# Interface replacements in an antibody Fv against a HIT domain-containing protein

The target is a HIT domain-containing protein from Bacteria candidate phyla.

Target sequence: MAETIFSKIIKREIPSTIRFEDEDFIVINDIYPKAPVHVLIIPKKAYESLEAVDLNDDIFYAKLLKKARQVAKELGISDNYKIFMNIGKDVQDIQHLHLHLMGGWKNKEQKSLFSE

Starting Fv, with heavy (HC) and light (LC) chains each numbered sequentially: VH: EVQLVESGAEVKKPGASVKVSCKASGYTFTKFPIHWVRQAPGQRLEWMGWINAAFGTTKYSQKFQDRVTITRDTSASTAYMELSSLRSEDTAIYYCARGSDDYYSSSSYLALPAFEYWGQGTLVTVSS VL: QSALTQPASVSGSPGQSITISCTGTSSDTLIYYFVSWFQQHPGKAPKLMLYDVSKRASGVSSRFSGSKSGNTASLTISGLQAEDEADYYCSSLDFSLNTVFGGGTKLTVL

Backbone model:
Amino acid sequence: MAETIFSKIIKREIPSTIRFEDEDFIVINDIYPKAPVHVLIIPKKAYESLEAVDLNDDIFYAKLLKKARQVAKELGISDNYKIFMNIGKDVQDIQHLHLHLMGGWKNKEQKSLFSE
Amino acid sequence: EVQLVESGAEVKKPGASVKVSCKASGYTFTKFPIHWVRQAPGQRLEWMGWINAAFGTTKYSQKFQDRVTITRDTSASTAYMELSSLRSEDTAIYYCARGSDDYYSSSSYLALPAFEYWGQGTLVTVSS
Amino acid sequence: QSALTQPASVSGSPGQSITISCTGTSSDTLIYYFVSWFQQHPGKAPKLMLYDVSKRASGVSSRFSGSKSGNTASLTISGLQAEDEADYYCSSLDFSLNTVFGGGTKLTVL
Repeated sequence: MAETIFSKIIKREIPSTIRFEDEDFIVINDIYPKAPVHVLIIPKKAYESLEAVDLNDDIFYAKLLKKARQVAKELGISDNYKIFMNIGKDVQDIQHLHLHLMGGWKNKEQKSLFSE
Repeated sequence: EVQLVESGAEVKKPGASVKVSCKASGYTFTKFPIHWVRQAPGQRLEWMGWINAAFGTTKYSQKFQDRVTITRDTSASTAYMELSSLRSEDTAIYYCARGSDDYYSSSSYLALPAFEYWGQGTLVTVSS
Repeated sequence: QSALTQPASVSGSPGQSITISCTGTSSDTLIYYFVSWFQQHPGKAPKLMLYDVSKRASGVSSRFSGSKSGNTASLTISGLQAEDEADYYCSSLDFSLNTVFGGGTKLTVL
């Protein structure tokens, strides 16, 4: 798989605002946030999309979802947050698996300013 | 149908400020950023910055960051660009622009320059 | 100087194909990953022709195509027509994630 923009961010070749980082993941702010809190959870192992992950790699799927829950807690949004990913060449702008995590809306009215 | 309609032409003296408006219609204003791009006579397009219409956060070009302020009024579906300390080389057409629907639905990190919708341009002339 | 380099002018005859290049550096631009192309007729706002290297904007003729090789992107216009005479700009992001434009290429149809 060719080097992606996220690969360059992991190597610190392109600037980003890093919120958290461990051996498996880097978590950065989205530069065009669609919520008061909007981060990307990016596996350091580069997969093109979720479809490139071995279905039998139970540990990876578990680590990804656990990381999302942990990050939501660390960012203080555990009460109300949303996670999603775009899968496929027609919906991903960067062919490097990443999970969106969004939250921090004060109420439903504020949320509607960012949706849908 | 998506439309961006800018305010009328302006004539200014050096040292003044100008504020150009961009009224959006035909879509949910808060879902898309508004970018500002200028073009001096016979010159290239220059990107000035963008605003997140929902959140109000901005990103500015290094060249303009000390003189430009981009704002919006969500109740009026309108973005504004203000350029201060005007000089003769600021004489240009100032455009607002919005990205394509495909860009917004697929973009997660980057404000890609897929500007499908443009205002008609506002001529700002700076002369003594 | 511009982070994206285009030829100042190109010309072609009706019915021919022409190609406009846009070259950046790997140290200054993200053109390896993204490029958009705009057409601008005199006195008009720019019109998006291509984005994401090769995707055509809505209503743009299939005579317009895009490609890339490394840090050089190309806009190709086949079946050249008089109305194609215009200025053409490429655009991408720099490493600070700011939008950048090439210097523009004037296409003359002879």

Every structure and outcome here reflects how a prediction model sees the interface, and none comes from an experiment.

## Variant 1: HC S105H, HC S107K and LC F34L

Combining HC S105H, HC S107K and LC F34L is predicted to be severely damaging. In the starting design, HC S107 in CDR-H3 hydrogen-bonds to target D93, LC F34 rests against target I5, and HC S105 has no consistent partner. Lysine near an aspartate looks attractive on paper, but the variant cannot be placed reliably on the target, so no new contacts explain the drop. The starting design remains the running best.

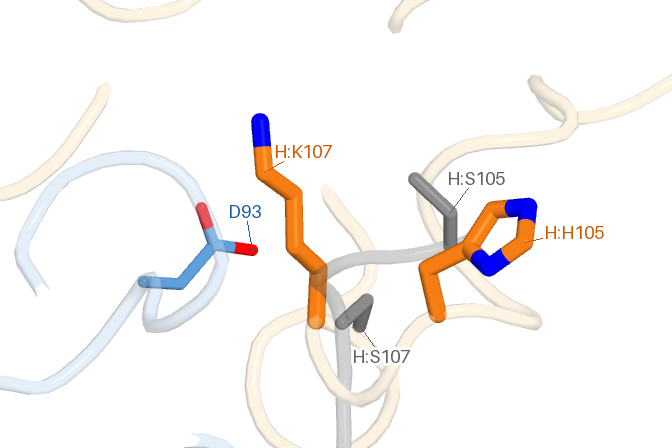
HC S107K and S105H with target D93, showing old side chains in gray, new ones in orange and the target in blue. Each close-up shows one of several predicted models, with close polar atoms joined by dashes; a bond that most other predictions lack is treated as absent in the text.

## Variant 2: HC S105K and LC Y33F

HC S105K with LC Y33F scores above the starting design, and both carry forward. Removing the hydroxyl at LC 33 costs a hydrogen bond to the target E3 backbone, but the ring still lies against target E3, T4, I5 and K8. HC 105 has no lasting contact as either serine or lysine. Elsewhere, HC K31 gains a hydrogen bond to the target S115 backbone, though the contacts at the replaced positions do not explain the improvement.

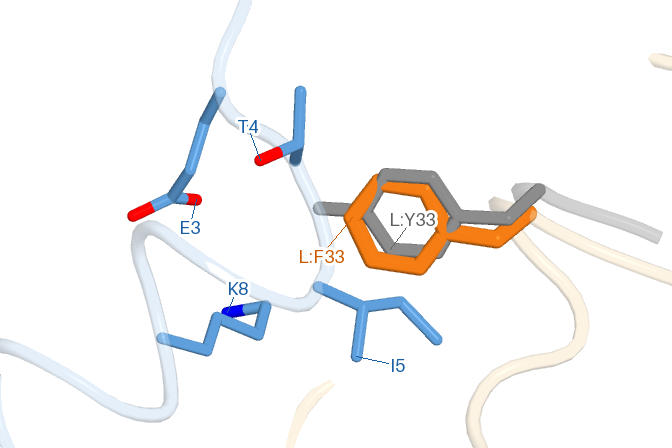
LC Y33F beside target E3, T4, I5 and K8.

## Variant 3: HC F32S and HC F55L

The pair HC F32S and F55L is predicted to boost binding and joins the running best. In CDR-H2, leucine keeps the phenylalanine's contacts with target P33, P36 and F114 while losing A35, so this nonpolar patch apparently does not require a ring. HC 32 only grazes target Y32 before and after. HC K31 now bonds to target S115 through its own backbone. Neither replacement can be credited alone.

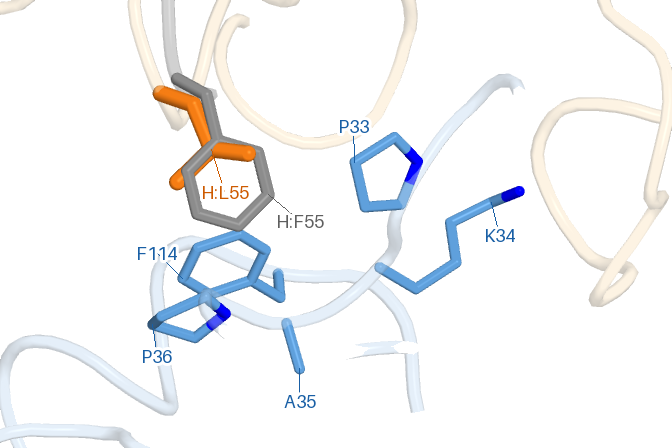
HC F55L with target P33, K34, A35, P36 and F114.

## Variant 4: HC W50Y and HC S108K

With HC W50Y and S108K, the design scores far below the running best. HC Y50 keeps the tryptophan's contact with target Y32 and adds a hydrogen bond to the target I31 backbone. HC S108 hydrogen-bonds to target D93 and, through its backbone, to K34, whereas lysine merely leans on D93. The bond between HC K31 and target S115 also disappears. These losses plausibly outweigh the gain, and neither replacement is kept.

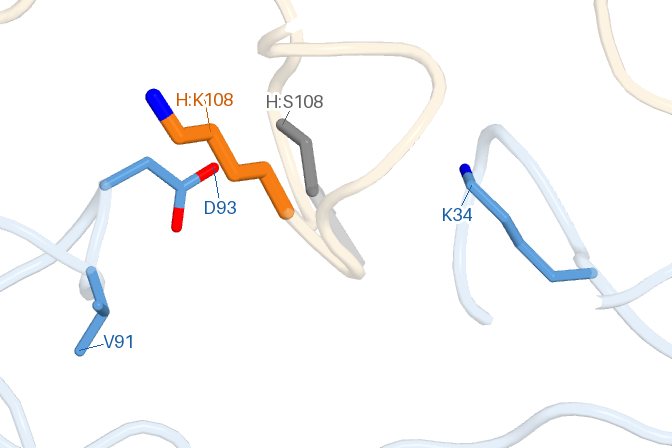
HC S108K near target K34, V91 and D93.

## Variant 5: HC N52T, LC F95Y and LC S96R

Together, HC N52T, LC F95Y and LC S96R are predicted to diminish binding, so they are dropped. Threonine at HC 52 still touches target Y32 but lacks asparagine's hydrogen bond to the target P33 backbone, perhaps because it is too short. In CDR-L3, LC 95 meets target I14 with either ring, while arginine gives up LC S96's faint contact with target P15. The missing hydrogen bond is the likeliest cause.

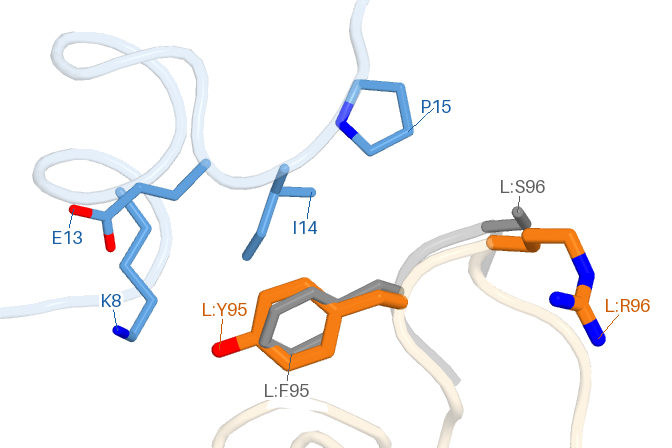
LC F95Y and S96R with target K8, E13, I14 and P15.

## Variant 6: HC N52Y and HC S106W

Introducing HC N52Y and S106W is predicted to be strongly damaging. The tyrosine spreads across target Y32, P33, K34 and F114, but the hydrogen bond to the P33 backbone is lost again. HC S106 brushes target K34, and tryptophan finds no stable partner. Broader contact seems a poor substitute for a well-placed polar bond, and the running best stands.

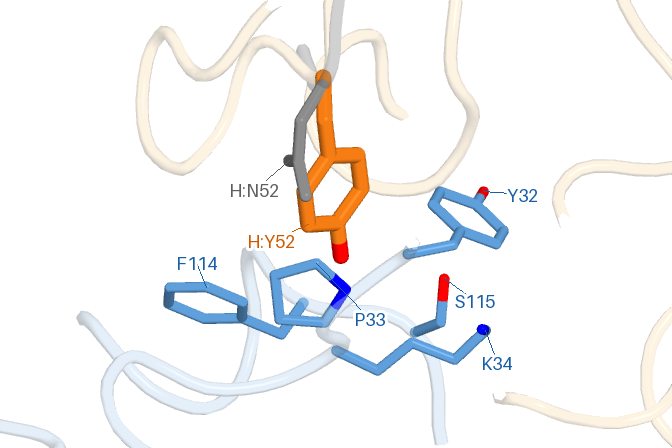
HC N52Y among target Y32, P33, K34, F114 and S115.

## Variant 7: HC K31Y and HC A54Y

The variant carrying HC K31Y and A54Y scores far below the running best and is discarded. Both original residues hold the target's C-terminal segment: HC K31 lies along target L113, F114 and S115, and HC A54 sits against F114. Bulky rings may crowd this area, but the variant's placement is too uncertain to confirm that.

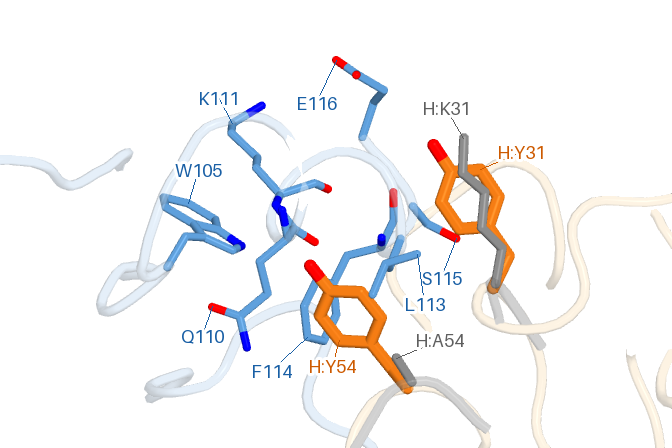
HC K31Y and A54Y laid onto the earlier design's pose, with target residues including L113, F114, S115 and E116.

## Variant 8: HC P33L and HC A54M

HC P33L plus A54M is predicted to diminish binding sharply, and neither carries forward. HC 33 still meets target Y32 and HC 54 still meets target F114, but the Fv shifts. HC T30 and K31 both lose target L113, including T30's hydrogen bond to its backbone. The larger side chains may push CDR-H1 away, which would fit a preference for a small residue at HC 54 in variant 7 too.

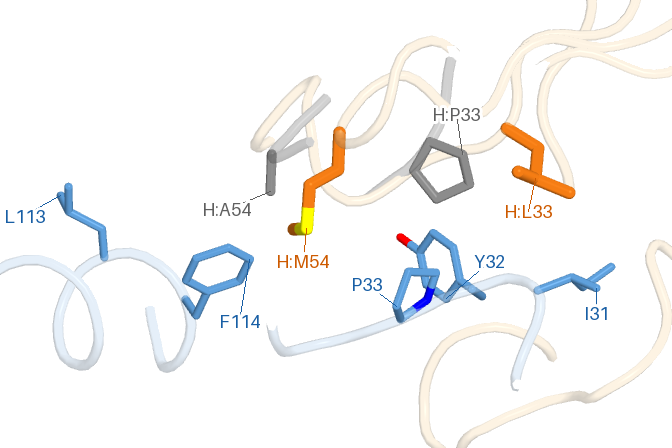
HC A54M and P33L with target I31, Y32, P33, L113 and F114.

## Variant 9: HC K31P and HC L55I

Pairing HC K31P with L55I is predicted to be highly damaging, leaving the running best unchanged. Beforehand, the HC K31 backbone hydrogen-bonds to target S115, and HC L55 fits against target P33, P36 and F114. Proline restricts the backbone and isoleucine branches closer to it than leucine does, so either could distort its loop. No dependable arrangement of the complex emerges to test either idea.

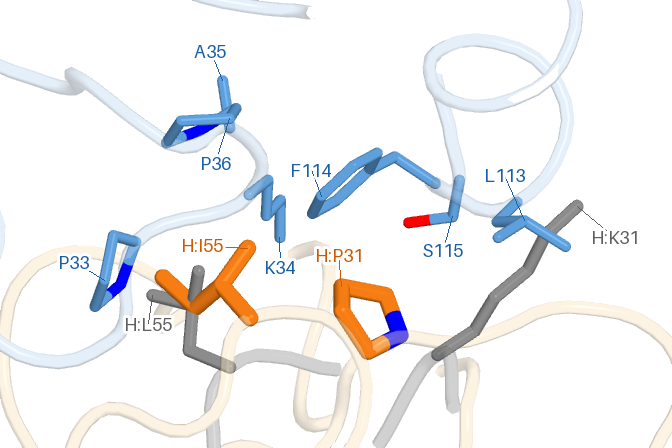
HC K31P and L55I with target P33 to P36 and L113 to S115.

## Variant 10: HC S108D, LC F33Y and LC F95M

The set HC S108D, LC F33Y and LC F95M is predicted to be advantageous and gives the new running best. Where serine bonds to target K34 and D93, HC D108 hydrogen-bonds to target N86, H98 and H100, touches Q92 and makes backbone-mediated bonds with D93. A carboxylate is a good acceptor for histidine and amide donors, which may offset having an acidic neighbor.

LC Y33, a reversion, recovers its bond to the target E3 backbone but loses K8, and LC M95 retains target I14. The aspartate network is the most persuasive explanation, although it is not tested alone.

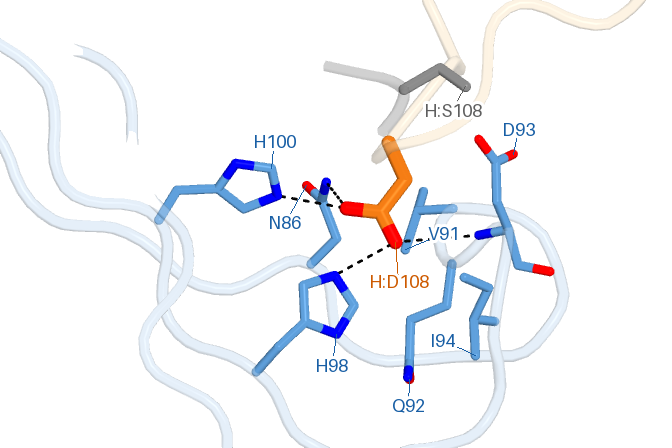
HC S108D with target N86, Q92, D93, H98 and H100.

## Variant 11: HC N52Y and HC D108M

Adding HC N52Y and D108M yields a design that scores far below the running best. Methionine cannot reproduce the aspartate's hydrogen bonds and only skims target I31 and D93. HC Y52 touches target P33 and K34 without asparagine's bond to the backbone. The Fv also moves, and HC K31 loses its hold on target F114 and S115. Losing both polar anchors probably explains the result, and the pair is dropped.

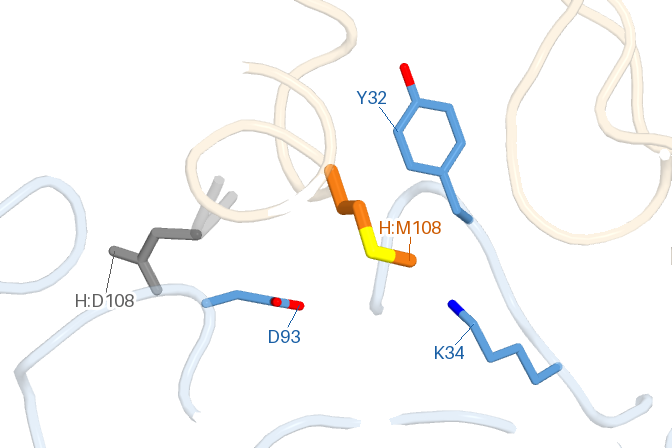
HC D108M with target Y32, K34 and D93, the old binder laid onto the new pose.

## Variant 12: HC S106M, HC Y109N and LC L97Y

HC S106M, HC Y109N and LC L97Y are jointly predicted to boost binding, and all enter the running best. HC 106 goes from glancing contact with target D90 and V91 to resting on V91, with its backbone bonded to target K34. LC Y97 keeps target I31 and trades I14 for a hydrogen bond to the P15 backbone.

The surprise is HC 109, where tyrosine fills a largely hydrophobic patch including target F6, I9, I28, L40 and I94, while asparagine touches only K34. The new hydrogen bonds, including one from the HC Y103 backbone to target K34, may compensate. Whether Y109N itself helps is unresolved.

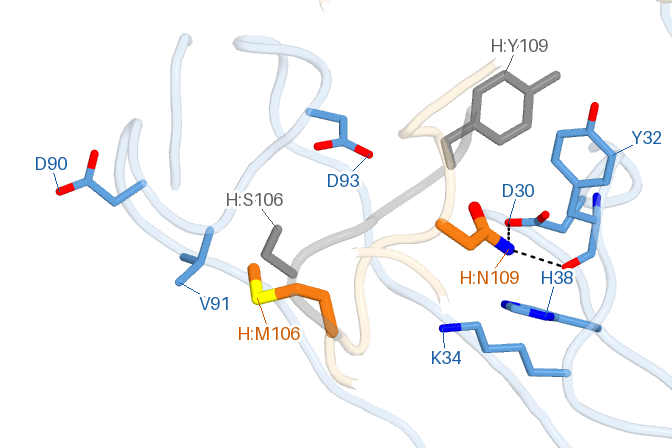
HC Y109N and S106M with target residues including D30, K34, D90, V91 and D93.

## Variant 13: HC N52Y and HC D108M

On the updated running best, HC N52Y and D108M are again predicted to be severely damaging and are not kept. HC M108 touches target I31 in place of the bonds to H98, H100 and the D93 backbone. HC Y52 exchanges the bond to target P33 for contact with K34 and F114. The Fv shifts here too, suggesting that these polar residues help set its position in both backgrounds.

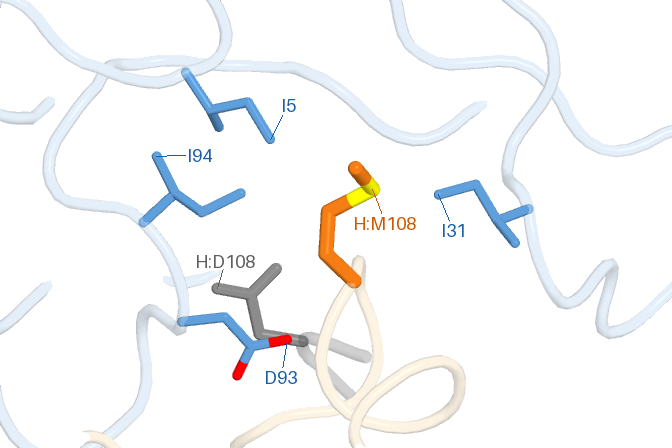
HC D108M with target I5, I31, D93 and I94, the old binder superimposed on the new pose.

## Variant 14: HC N52Y and HC M106S

HC N52Y with M106S is predicted to diminish binding greatly, so the running best stays. Serine preserves HC 106's backbone bond to target K34 but loses V91. HC Y52 contacts target P33, K34 and F114, once more without the hydrogen bond. Since earlier running bests carry HC S106, suspicion falls mainly on the tyrosine.

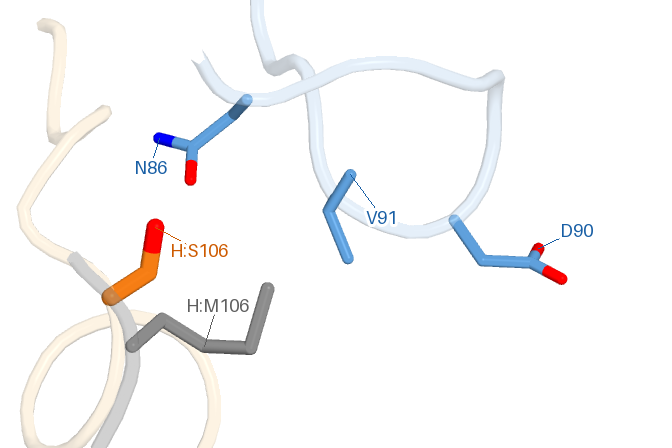
HC M106S near target N86, D90 and V91.

## The final design and what the predictions favor

Variant 12 is the overall best and scores far above the start, with a confidently predicted interface. It carries HC F32S, F55L, S105K, S106M, S108D and Y109N, plus LC F95M and L97Y.

Final sequence: VH: EVQLVESGAEVKKPGASVKVSCKASGYTFTKSPIHWVRQAPGQRLEWMGWINAALGTTKYSQKFQDRVTITRDTSASTAYMELSSLRSEDTAIYYCARGSDDYYKMSDNLALPAFEYWGQGTLVTVSS VL: QSALTQPASVSGSPGQSITISCTGTSSDTLIYYFVSWFQQHPGKAPKLMLYDVSKRASGVSSRFSGSKSGNTASLTISGLQAEDEADYYCSSLDMSYNTVFGGGTKLTVL

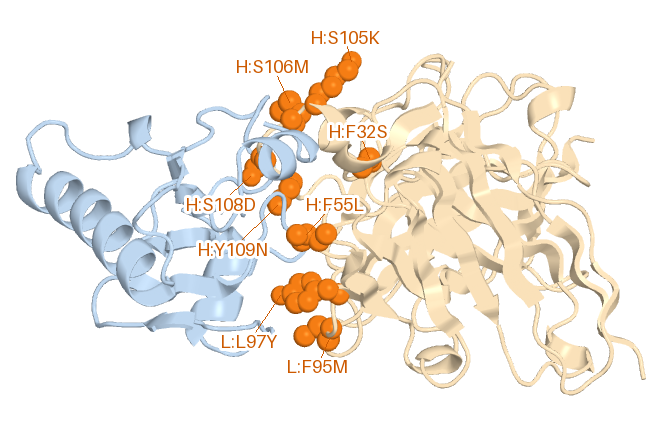
The whole final complex, with the target pale blue, the binder pale orange and side chains that differ from the start as orange spheres.

Because every variant combines replacements, preferences at single positions are inferences. The predictions most clearly favor short polar anchors: asparagine at HC 52 for the target P33 backbone, and aspartate at HC 108 for target H98 and H100. The final design accommodates both HC D108 and LC D52 near the like-charged target D93.

Along target L113 to S115, they favor keeping HC T30 and K31, a small residue at HC 54, and leucine at HC 55 between target P36 and F114. Aromatic and other hydrophobic side chains suit much of the rest: HC W50 on target Y32, HC M106 on V91, HC L110 on I31 and I94, LC Y33 and F34 on I5, and LC M95 on I14. LC Y97 combines contact on target I31 with a hydrogen bond to P15, while a ring at HC 109 appears dispensable.

The predictions disfavor combinations that put tyrosine or threonine at HC 52, lysine or methionine at HC 108, bulk at HC 54, or tyrosine or proline at HC 31. Against this target, they generally reward preserving well-placed hydrogen bonds over adding side-chain size.